# Designing an antibody Fv against an Alistipes HAD hydrolase-like protein

The target, a HAD hydrolase-like protein from Alistipes: MNQGVGNKILETLPQRIDRQHVLFFDMDGTLIDTNYANYLSYTQAIQQVLKTESDISYAPDIRFTRMHLKKIFPSLEKAEYEKIIQLKNNFYTEQLSKTELNVAIVQILKKYSKTNTTVLVTNCREDRAVLTLRYHGLFNDFDHKFYRNQYNKYEYALASLRMSPASVFVFENEKTEIENAVSAGIPCENIIYVTP

The starting Fv, with heavy chain (HC) and light chain (LC) each numbered sequentially: VH: EVQLVESGGGLVQPGGSLRLSCAASGFTFSYAMMDWVRQAPGKGLEWVADVFLALNKKIYNQRFKGRFTLSVDRSKNTLYLQMNSLRAEDTAVYYCARESSNYPGIDYWGQGTLVTVSS VL: DIQMTQSPSSLSASVGDRVTITCKASQDVRRALAWYQQKPGKAPKLLIYSASYLQTGVPSRFSGSGSGTDFTLTISSLQPEDFATYYCQQDSNGLSTFGQGTKVEIK

Co-folded model of the target and the binder:
């Protein structure tokens, strides 16, 4: 893991964060690298439903998605698609040991959970997020948790907690979600882009 | 509507055993974090044990290690507390409880079942 | 074990009074502190989670504050239905512990 990113962030944060600030953390790719476990879960499910070995290579910088599945297998029947998704979700539990903490960002979470409100803000399903956080012992480091919903996750969390966007710092690894944080009114300077 | 219904309490002699049941409904049991908490008459709350059902990970209060064990019947959404070698000080109301998935804390409690250990 | 000590053990107050209950942890528990209300013959009910956040349906006269080792539950204007025993709980280390309780009696 890249410890240099975490050290730089830690050195500058005390000058920028006071006790009134709230810290929003994304999970997948920010706190925990789940991409390999997700990939293995999909390839296991595909192999079981379609009785074929997939020729899908792992790419650590690309998350395997449901859209990716449909692009690779455009002729999937609805029943096959639904079964693959069901089995992929079941296989994820078996792949938890393949998930890895981003130590630098976890250290920031642990440090500031002592003095600041910490909030999980993820597009992940509740069951998968809870499972992953409890496996890694991170569940109790958050005062609030927001899971997948139909809204911009940052707008939803801000409204639910009645928080000013100016009081929030965001840790996020996906550029589209950084754009959603800006759209929610969070100052660009308060958004910490987490890179691999 | 989350519901937790305890049963199996009653009168038992010192050295005896009881198994408490907690029937759960109204939520997804298989990834819940479930607790047993007890309260002796006129006394405060005492945490007994918990289990994270998705990983079958059980943690016990050291005071009860070796005497109390958790087990689960997933087909019935039921958590059990097996209590052995019971002593007079184990007399209490035993509550089944569920922890929130959105914040730390027990957001639902059962009504409790009374265990009385007496000759 | 992390010990949780509540003060006072009991108190009497009039309707409308401001009531303050404190909870001290023997070790730093960060913000992993909950408050529960228990009425006679009933199961406990969650009031406050993460030191300061109200559970859904809890009246706004209840508030919580603190972090680390010192925590406070406040009832800004005591109502007759607030007669109860109040408990704090920490779960910062996976080994949950409760305070001994504070009984609030209404004159």
């Amino acid at each position: 893991m890249n410890q240099g990113v975490g050290n730089k962030i830690l050195e500058t944060l005390p000058q920028r964060i006071d006790r009134q600030h709230v810290l929003f953390f994304d999970m997948d790719g920010t706190l925990i690298d789940t991409n390999y476990a997700n990939y293995l879960s999909y390839t296991q499910a595909i192999q079981q439903v379609l009785k074929t070995e997939s020729d899908i290579s792992y790419a650590p910088d690309i998350r395997f998605t449901r859209m990716h599945l449909k692009k690779i297998f455009p002729s999937l029947e609805k029943a096959e698609y639904e079964k693959i998704i069901q089995l992929k979700n079941n296989f994820y539990t078996e792949q938890l040991s393949k998930t890895e903490l981003n130590v630098a960002i976890v250290q920031i979470l642990k440090k500031y959970s002592k003095t600041n409100t910490t909030v999980l803000v993820t597009n992940c399903r509740e069951d998968r997020a809870v499972l992953t956080l409890r496996y890694h012992g991170l569940f109790n480091d958050f005062d609030h948790k927001f899971y997948r919903n139909q809204y911009n996750k940052y707008e939803y969390a801000l409204a639910s907690l009645r928080m000013s966007p100016a009081s929030v710092f965001v840790f996020e690894n996906e550029k589209t979600e950084i754009e959603n944080a800006v759209s929610a009114g969070i100052p660009c300077e308060n958004i910490i882009y987490v890179t691999p | 509507e989350v519901q937790l219904v305890e049963s199996g309490g009653g009168l038992v002699q010192p050295g005896g055993s009881l198994r408490l049941s907690c029937a759960a409904s109204g939520f997804t049991f298989s990834y819940a974090m479930m607790d047993w908490v007890r309260q002796a008459p006129g006394k405060g709350l005492e945490w007994v044990a918990d289990v994270f059902l998705a990983l079958n990970k059980k943690i016990y209060n050291q005071r009860f290690k070796g005497r109390f064990t958790l087990s689960v019947d997933r087909s019935k959404n039921t958590l059990y507390l097996q209590m052995n070698s019971l002593r007079a000080e184990d007399t209490a109301v035993y509550y089944c409880a569920r922890e929130s998935s959105n914040y730390p804390g027990i957001d639902y409690w059962g009504q409790g079942t009374l265990v009385t250990v007496s000759s | 074990d992390i010990q949780m000590t509540q003060s006072p053990s009991s108190l009497s107050a009039s309707v409308g009074d401001r009531v303050t209950i404190t909870c001290k942890a023997s070790q730093d528990v960060r913000r992993a502190l909950a408050w529960y209300q228990q009425k006679p013959g009933k199961a406990p009910k969650l009031l406050i989670y993460s030191a300061s956040y109200l559970q859904t349906g809890v009246p706004s006269r209840f508030s919580g504050s603190g972090s680390g080792t010192d925590f406070t539950l406040t009832i800004s204007s005591l109502q007759p239905e607030d007669f109860a025993t109040y408990y704090c709980q920490q779960d910062s280390n996976g080994l949950s512990t409760f305070g001994q309780g504070t009984k609030v009696e209404i004159k």

All structures and binding effects here are model predictions, and none is an experimental finding.

## HC N102E and LC R31W

Problem: HC Asn102 hydrogen-bonds to the backbone of target Lys145, and LC Arg31 forms a salt bridge with target Asp143. How does this mutant's predicted affinity compare with the starting design's?

Solution: It falls far short, and no reliable binding pose emerges. Tryptophan cannot sustain the salt bridge, a plausible cost, though either replacement could be responsible.

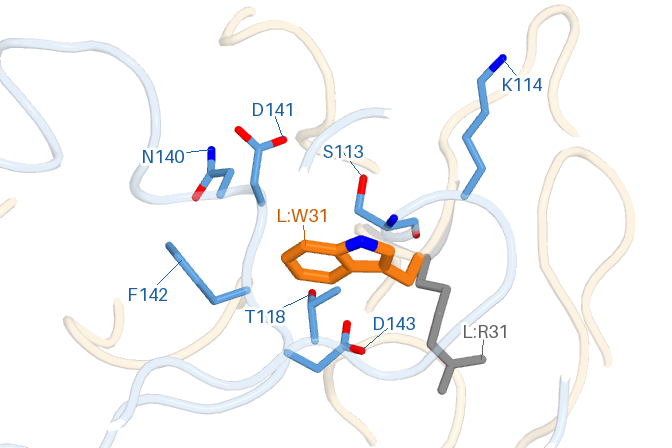
LC R31W overlaid on the earlier pose near target Lys114 and Asp143, with the old side chain gray, the new orange and target residues blue. In every panel, a dashed line is a polar contact in that particular model; a bond that most other predictions lack is treated as absent in the text.

## HC Y31F and HC S100T

Problem: HC Tyr31 rests against target Glu126 and Asp127, while HC Ser100 grazes target Arg134 and Phe139. Does the mutant gain or lose predicted affinity?

Solution: It loses affinity. HC Phe31 keeps only Asp127, and HC Thr100 brushes only Phe139. These small contact changes do not clearly explain the loss.

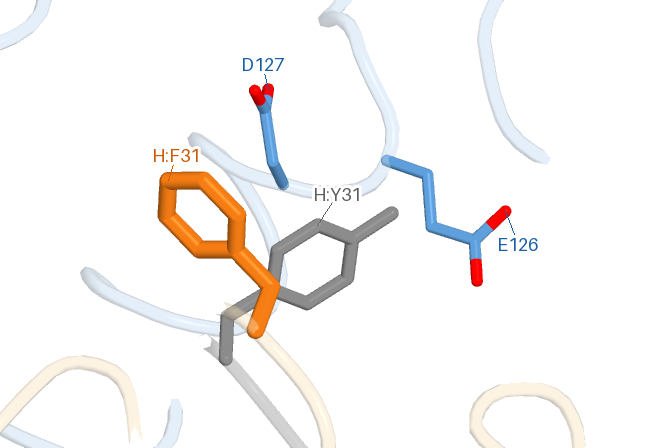
HC Y31F beside target Glu126 and Asp127.

## HC Y103F and LC Y53S

Problem: HC Tyr103 lightly touches target Asp143 and Lys145. LC Tyr53 hydrogen-bonds to target Thr117 and lies against target His144. Do the replacements weaken or strengthen predicted binding?

Solution: They strengthen it, and both carry forward into the running best. HC Phe103 adds a faint contact with target Phe139, while LC Ser53 merely grazes His144. The contacts leave the gain unexplained, but the bond to Thr117 appears dispensable.

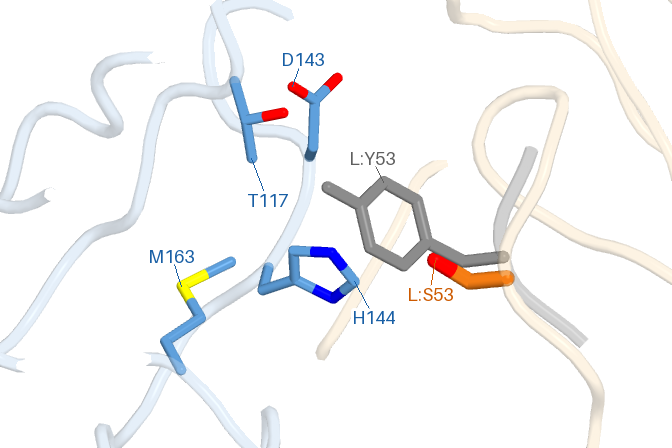
LC Y53S near target Thr117 and His144.

## HC F52R, LC S53D and LC D91Q

Problem: HC Phe52, in CDR-H2, sits against target Val130, Leu131 and Arg134. LC Ser53 skims target His144, and the LC Asp91 backbone hydrogen-bonds to target Asn140. How is this mutant predicted to bind?

Solution: Far more weakly than the running best, with no dependable pose. Arginine would bring charge to a largely hydrophobic patch, beside the positive Arg134. That is a likely cause, though not an isolated one.

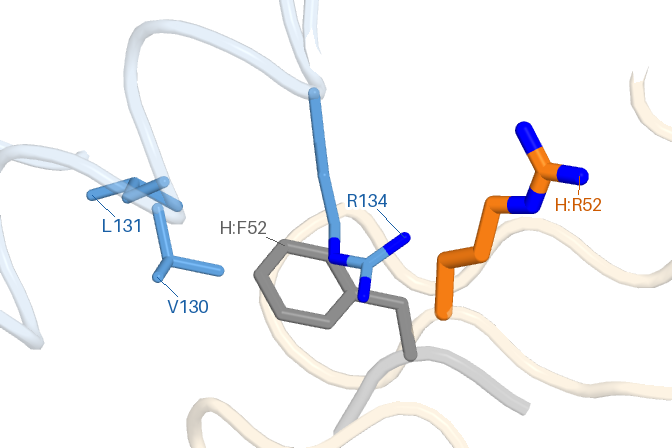
HC F52R with target Val130, Leu131 and Arg134.

## LC S50K and LC D91Y

Problem: LC Ser50 nestles against target Asp143 and hydrogen-bonds to its backbone. LC Asp91 bonds through its own backbone to target Asn140. Are the replacements likely to reinforce the interaction?

Solution: No, they are predicted to undermine it badly. LC Lys50 gains a salt bridge to Asp143 and hydrogen bonds to target Thr118 and the Asp141 backbone, while LC Tyr91 leans on Asn140. However, LC Arg30 and Arg31 lose some contacts, suggesting that the bulkier side chains displace CDR-L1.

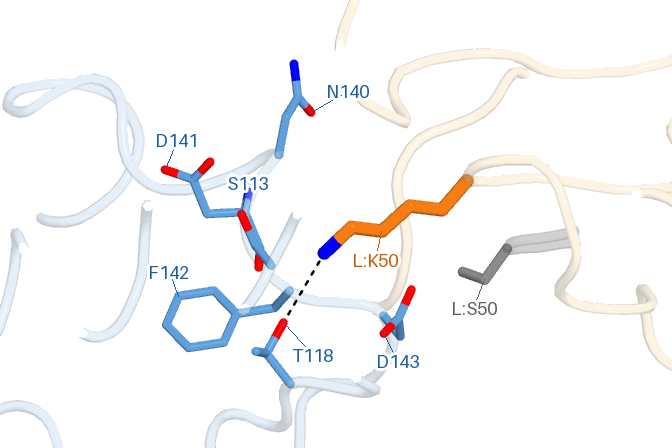
LC S50K among target Thr118, Asp141, Phe142 and Asp143.

## LC Y49D and LC D91E

Problem: The framework residue LC Tyr49 lies against target His144, and LC Asp91 has its backbone bond to target Asn140. What is the predicted effect on binding, in brief?

Solution: Strongly negative. LC Asp49 only grazes His144 and target Asp143, LC Glu91 loses the backbone bond, and HC Tyr31 slips from target Glu126. Trading an aromatic ring for a negative charge near Asp143 probably contributes.

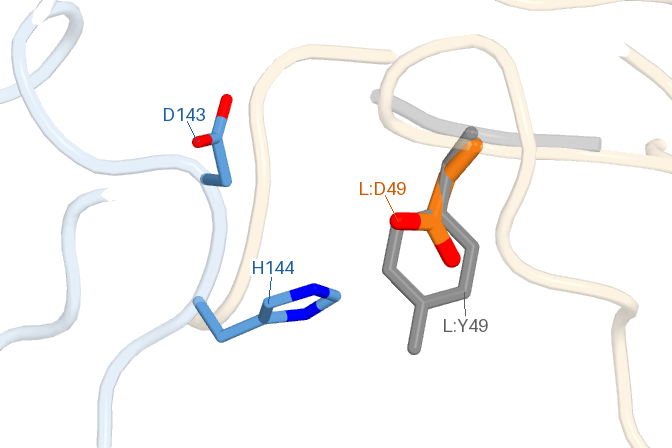
LC Y49D beside target Asp143 and His144.

## HC Y31D, HC F52H and HC S101D

Problem: In the running best, HC Tyr31 and HC Ser101 both hydrogen-bond to target Glu126, and HC Phe52 covers target Val130, Leu131 and Arg134. How does the mutant compare in predicted affinity?

Solution: It falls far below the running best, and its pose cannot be trusted. The aspartates may be repelled by target Glu126 and Asp127, and histidine is a more polar cover for the hydrophobic patch.

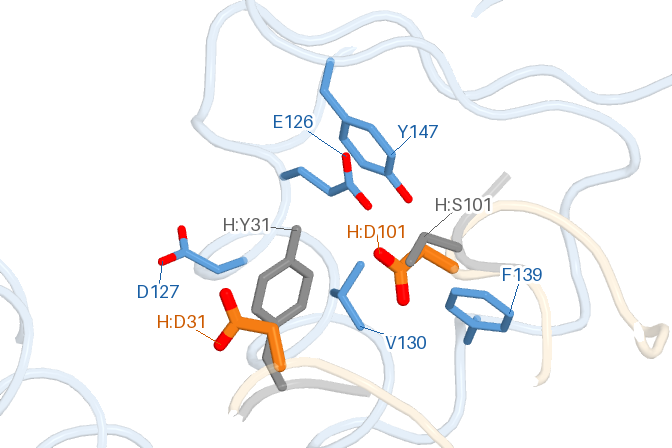
HC S101D and Y31D overlaid on the earlier pose near target Glu126, Asp127 and Tyr147.

## HC N102R and LC D91T

Problem: HC Asn102 holds the backbone of target Lys145 through both its backbone and its side chain. LC Asp91 bonds to target Asn140. Is affinity predicted to rise or fall?

Solution: Neither; it is roughly conserved, and the running best stays. HC Arg102 keeps the backbone pairing with Lys145, while LC Thr91 only brushes Asn140. Backbone pairing needs no particular side chain, which may explain the tolerance at HC 102.

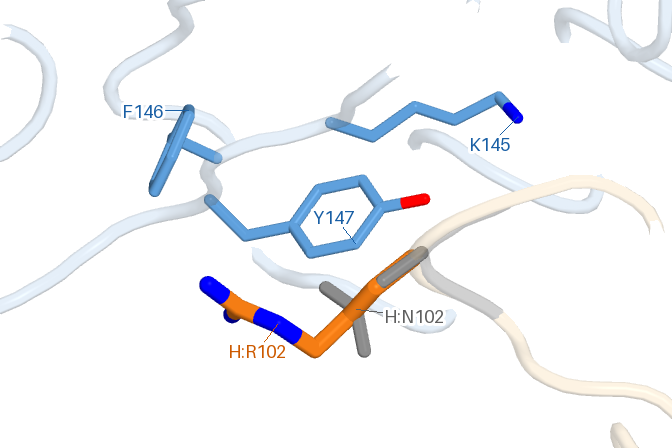
HC N102R near target Lys145, Phe146 and Tyr147.

## HC P104L and LC R31T

Problem: HC Pro104 lightly contacts target Asn140, Phe142 and Asp143. LC Arg31 pairs with Asp143 and hydrogen-bonds to the backbone of target Ser113 and Asn116. Does predicted binding weaken or strengthen?

Solution: It weakens sharply, leaving no credible pose. Threonine lacks arginine's reach and charge, and removing proline may loosen CDR-H3. Their effects cannot be separated here.

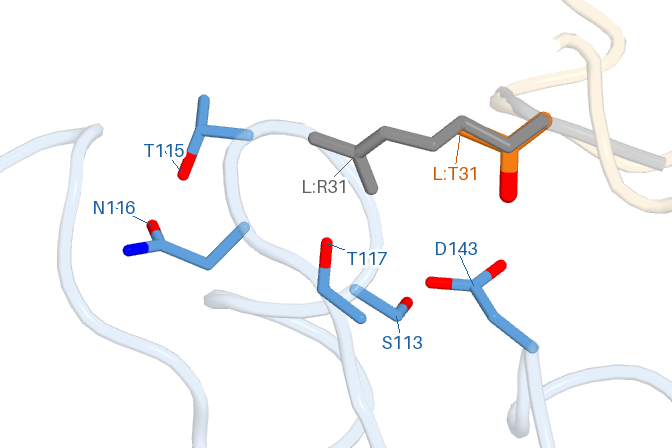
LC R31T overlaid on the earlier pose near target Ser113, Asn116 and Asp143.

## HC Y31N, HC A54P and HC N102F

Problem: HC Tyr31 engages target Glu126 and Asp127, HC Ala54 skims target Thr93 and Leu131, and HC Asn102 bonds to target Lys145. How is the mutant expected to bind?

Solution: More tightly, so all three replacements enter the running best. HC Phe102 keeps the backbone pairing and adds contact with target Tyr147. HC Pro54 touches what alanine did, and HC Asn31 only grazes Asp127. The new aromatic contact may supply the gain, though proline could also steady CDR-H2. Tyrosine at HC 31 seems unnecessary.

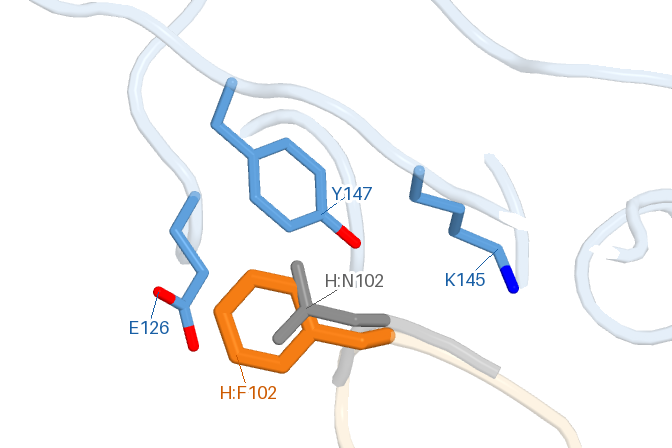
HC N102F near target Glu126, Lys145 and Tyr147.

## LC R31T and LC S50T

Problem: LC Arg31 forms a salt bridge with target Asp143, whose backbone hydrogen-bonds to LC Ser50. Is this pair of replacements likely to reinforce binding?

Solution: No, the prediction is a severe loss. Both threonines hydrogen-bond to Asp143, but the salt bridge is gone. So are the bridge from LC Arg30 to target Asp141 and the contacts of LC Tyr49 and Ser53 with target His144. A neutral hydrogen bond seems a poor substitute for the charge pair, although threonine's extra methyl at LC 50 may also matter.

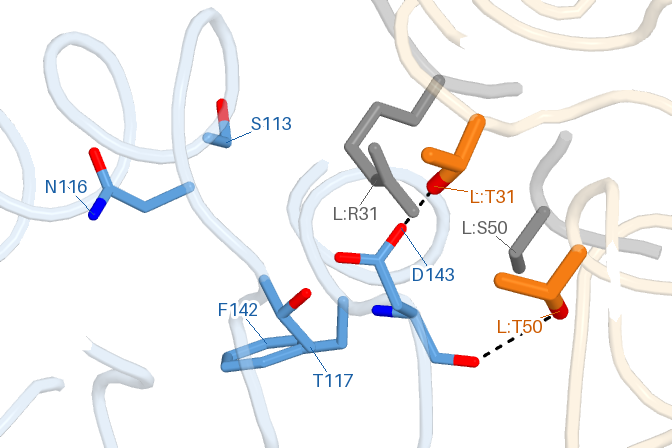
LC R31T and S50T around target Asn116, Phe142 and Asp143.

## HC F52A and LC S92A

Problem: HC Phe52 spans target Val130, Leu131 and Arg134, while LC Ser92 has only a glancing contact with target Asn140. What is the predicted effect?

Solution: Heavily negative, with no convincing pose. Alanine adds neither charge nor bulk, so the loss suggests that the phenylalanine ring itself matters, although LC S92A may contribute.

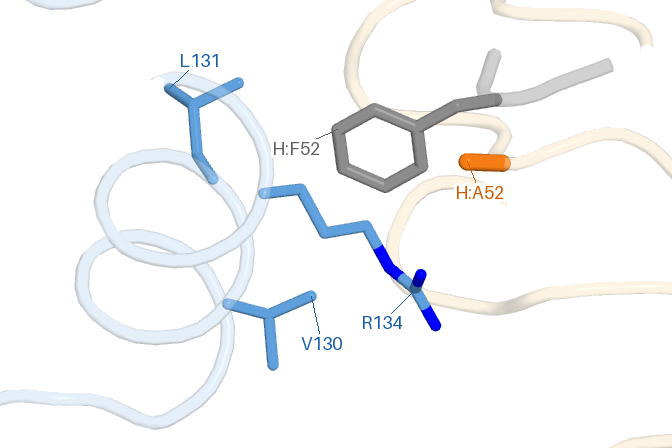
HC F52A with target Val130, Leu131 and Arg134.

## HC E99Q, HC F102Y and LC S50Y

Problem: HC Glu99 forms a salt bridge with target Arg134, HC Phe102 contacts target Lys145 and Tyr147, and LC Ser50 sits against target Asp143. How does predicted affinity compare with the running best?

Solution: It falls short. HC Tyr102 adds a hydrogen bond to target Glu126, and LC Tyr50 reaches target Asn140 and Phe142. But HC Gln99 only brushes Arg134, and LC Tyr49 and Ser53 let go of target His144. These losses probably outweigh the additions.

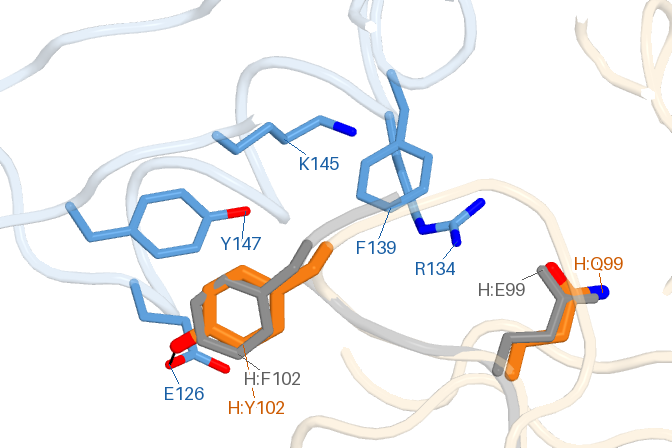
HC F102Y and E99Q near target Glu126, Arg134 and Tyr147.

## HC P54R and LC Y49L

Problem: HC Pro54 grazes target Thr93 and Leu131, and LC Tyr49 rests on target His144. Does the mutant gain or lose predicted affinity?

Solution: It loses a great deal, and its placement is uncertain. Arginine may fit poorly beside Leu131, and leucine may not match the ring's contact with His144.

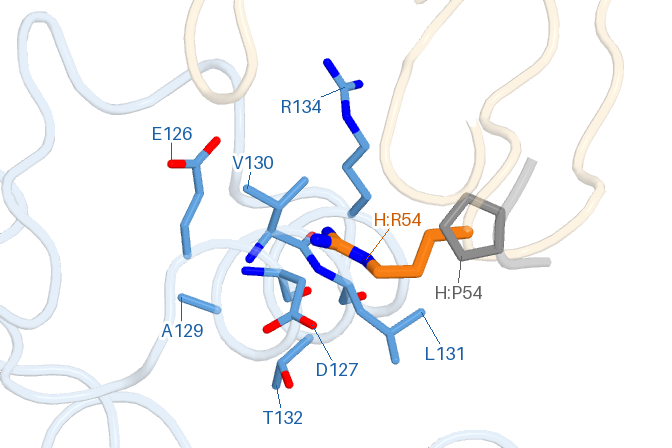
HC P54R overlaid on the earlier pose near target Asp127, Leu131 and Arg134.

## LC R30K and LC A32V

Problem: LC Arg30 lies along target Lys114 and forms a salt bridge with target Asp141. LC Ala32 makes no consistent target contact. Do the replacements weaken or strengthen predicted binding?

Solution: They strengthen it, and both join the running best. LC Lys30 preserves those contacts, despite sitting near the like charge of target Lys110. LC Val32 reaches target Asn140, so filling a small gap may explain the gain, though neither replacement is tested alone.

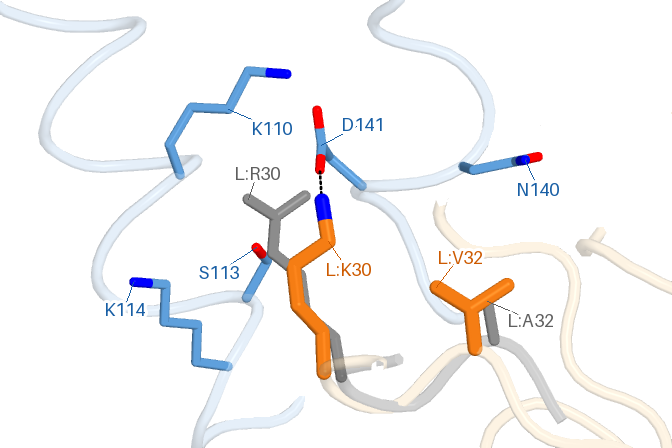
LC R30K and A32V near target Lys110, Lys114, Asn140 and Asp141.

## HC F52K and HC L55F

Problem: HC Phe52 lies over target Val130, Leu131 and Arg134, and HC Leu55 meets target Leu131 and Tyr135. How is this mutant predicted to bind?

Solution: Much more weakly, with no reliable pose. Lysine removes the ring and brings positive charge near Arg134, while phenylalanine at HC 55 may crowd the same patch.

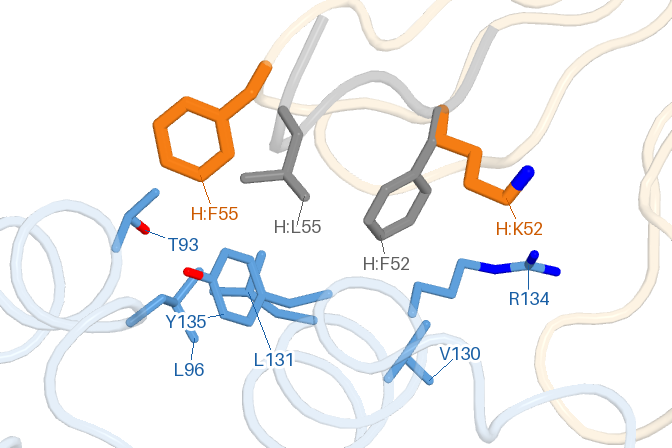
HC L55F and F52K overlaid on the earlier pose near target Leu131, Arg134 and Tyr135.

## What the predictions favor

The best design overall carries HC Y31N, A54P, N102F and Y103F with LC R30K, A32V and Y53S. It is predicted to bind far better than the start, with a confidently modelled interface.

Its sequence: VH: EVQLVESGGGLVQPGGSLRLSCAASGFTFSNAMMDWVRQAPGKGLEWVADVFLPLNKKIYNQRFKGRFTLSVDRSKNTLYLQMNSLRAEDTAVYYCARESSFFPGIDYWGQGTLVTVSS VL: DIQMTQSPSSLSASVGDRVTITCKASQDVKRVLAWYQQKPGKAPKLLIYSASSLQTGVPSRFSGSGSGTDFTLTISSLQPEDFATYYCQQDSNGLSTFGQGTKVEIK

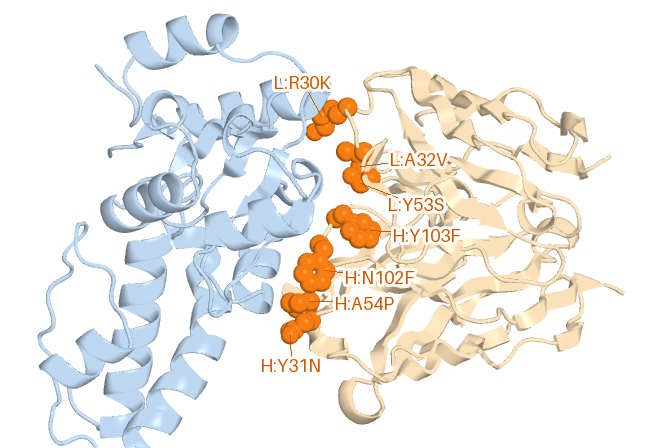
The final complex, with the target pale blue, the binder pale orange and side chains that differ from the start as orange spheres.

Because every mutant combines replacements, preferences at single positions are inferences. On the target helix bearing Val130, Leu131 and Arg134, the predictions favor an aromatic ring at HC 52, flanked by Leu55 and Met33, with HC Glu99 supplying the opposite charge to Arg134. Every mutant lacking HC Phe52 fares much worse.

In CDR-H3, they favor serine at HC 101 to hydrogen-bond with target Glu126, and phenylalanine at HC 102 to meet target Tyr147 while its backbone pairs with target Lys145.

On the light chain, they favor positive charges at LC 30 and 31 facing target Asp141 and Asp143, valine at LC 32 against target Asn140, and tyrosine at LC 49 against target His144, with small serines at LC 50 and 53.

The changes to avoid are acidic side chains near target Glu126, Asp127 or Asp143, positive charge on the hydrophobic helix patch, and extra bulk at LC 50. New contacts seem to help little when they cost the existing salt bridges or disturb their neighbors.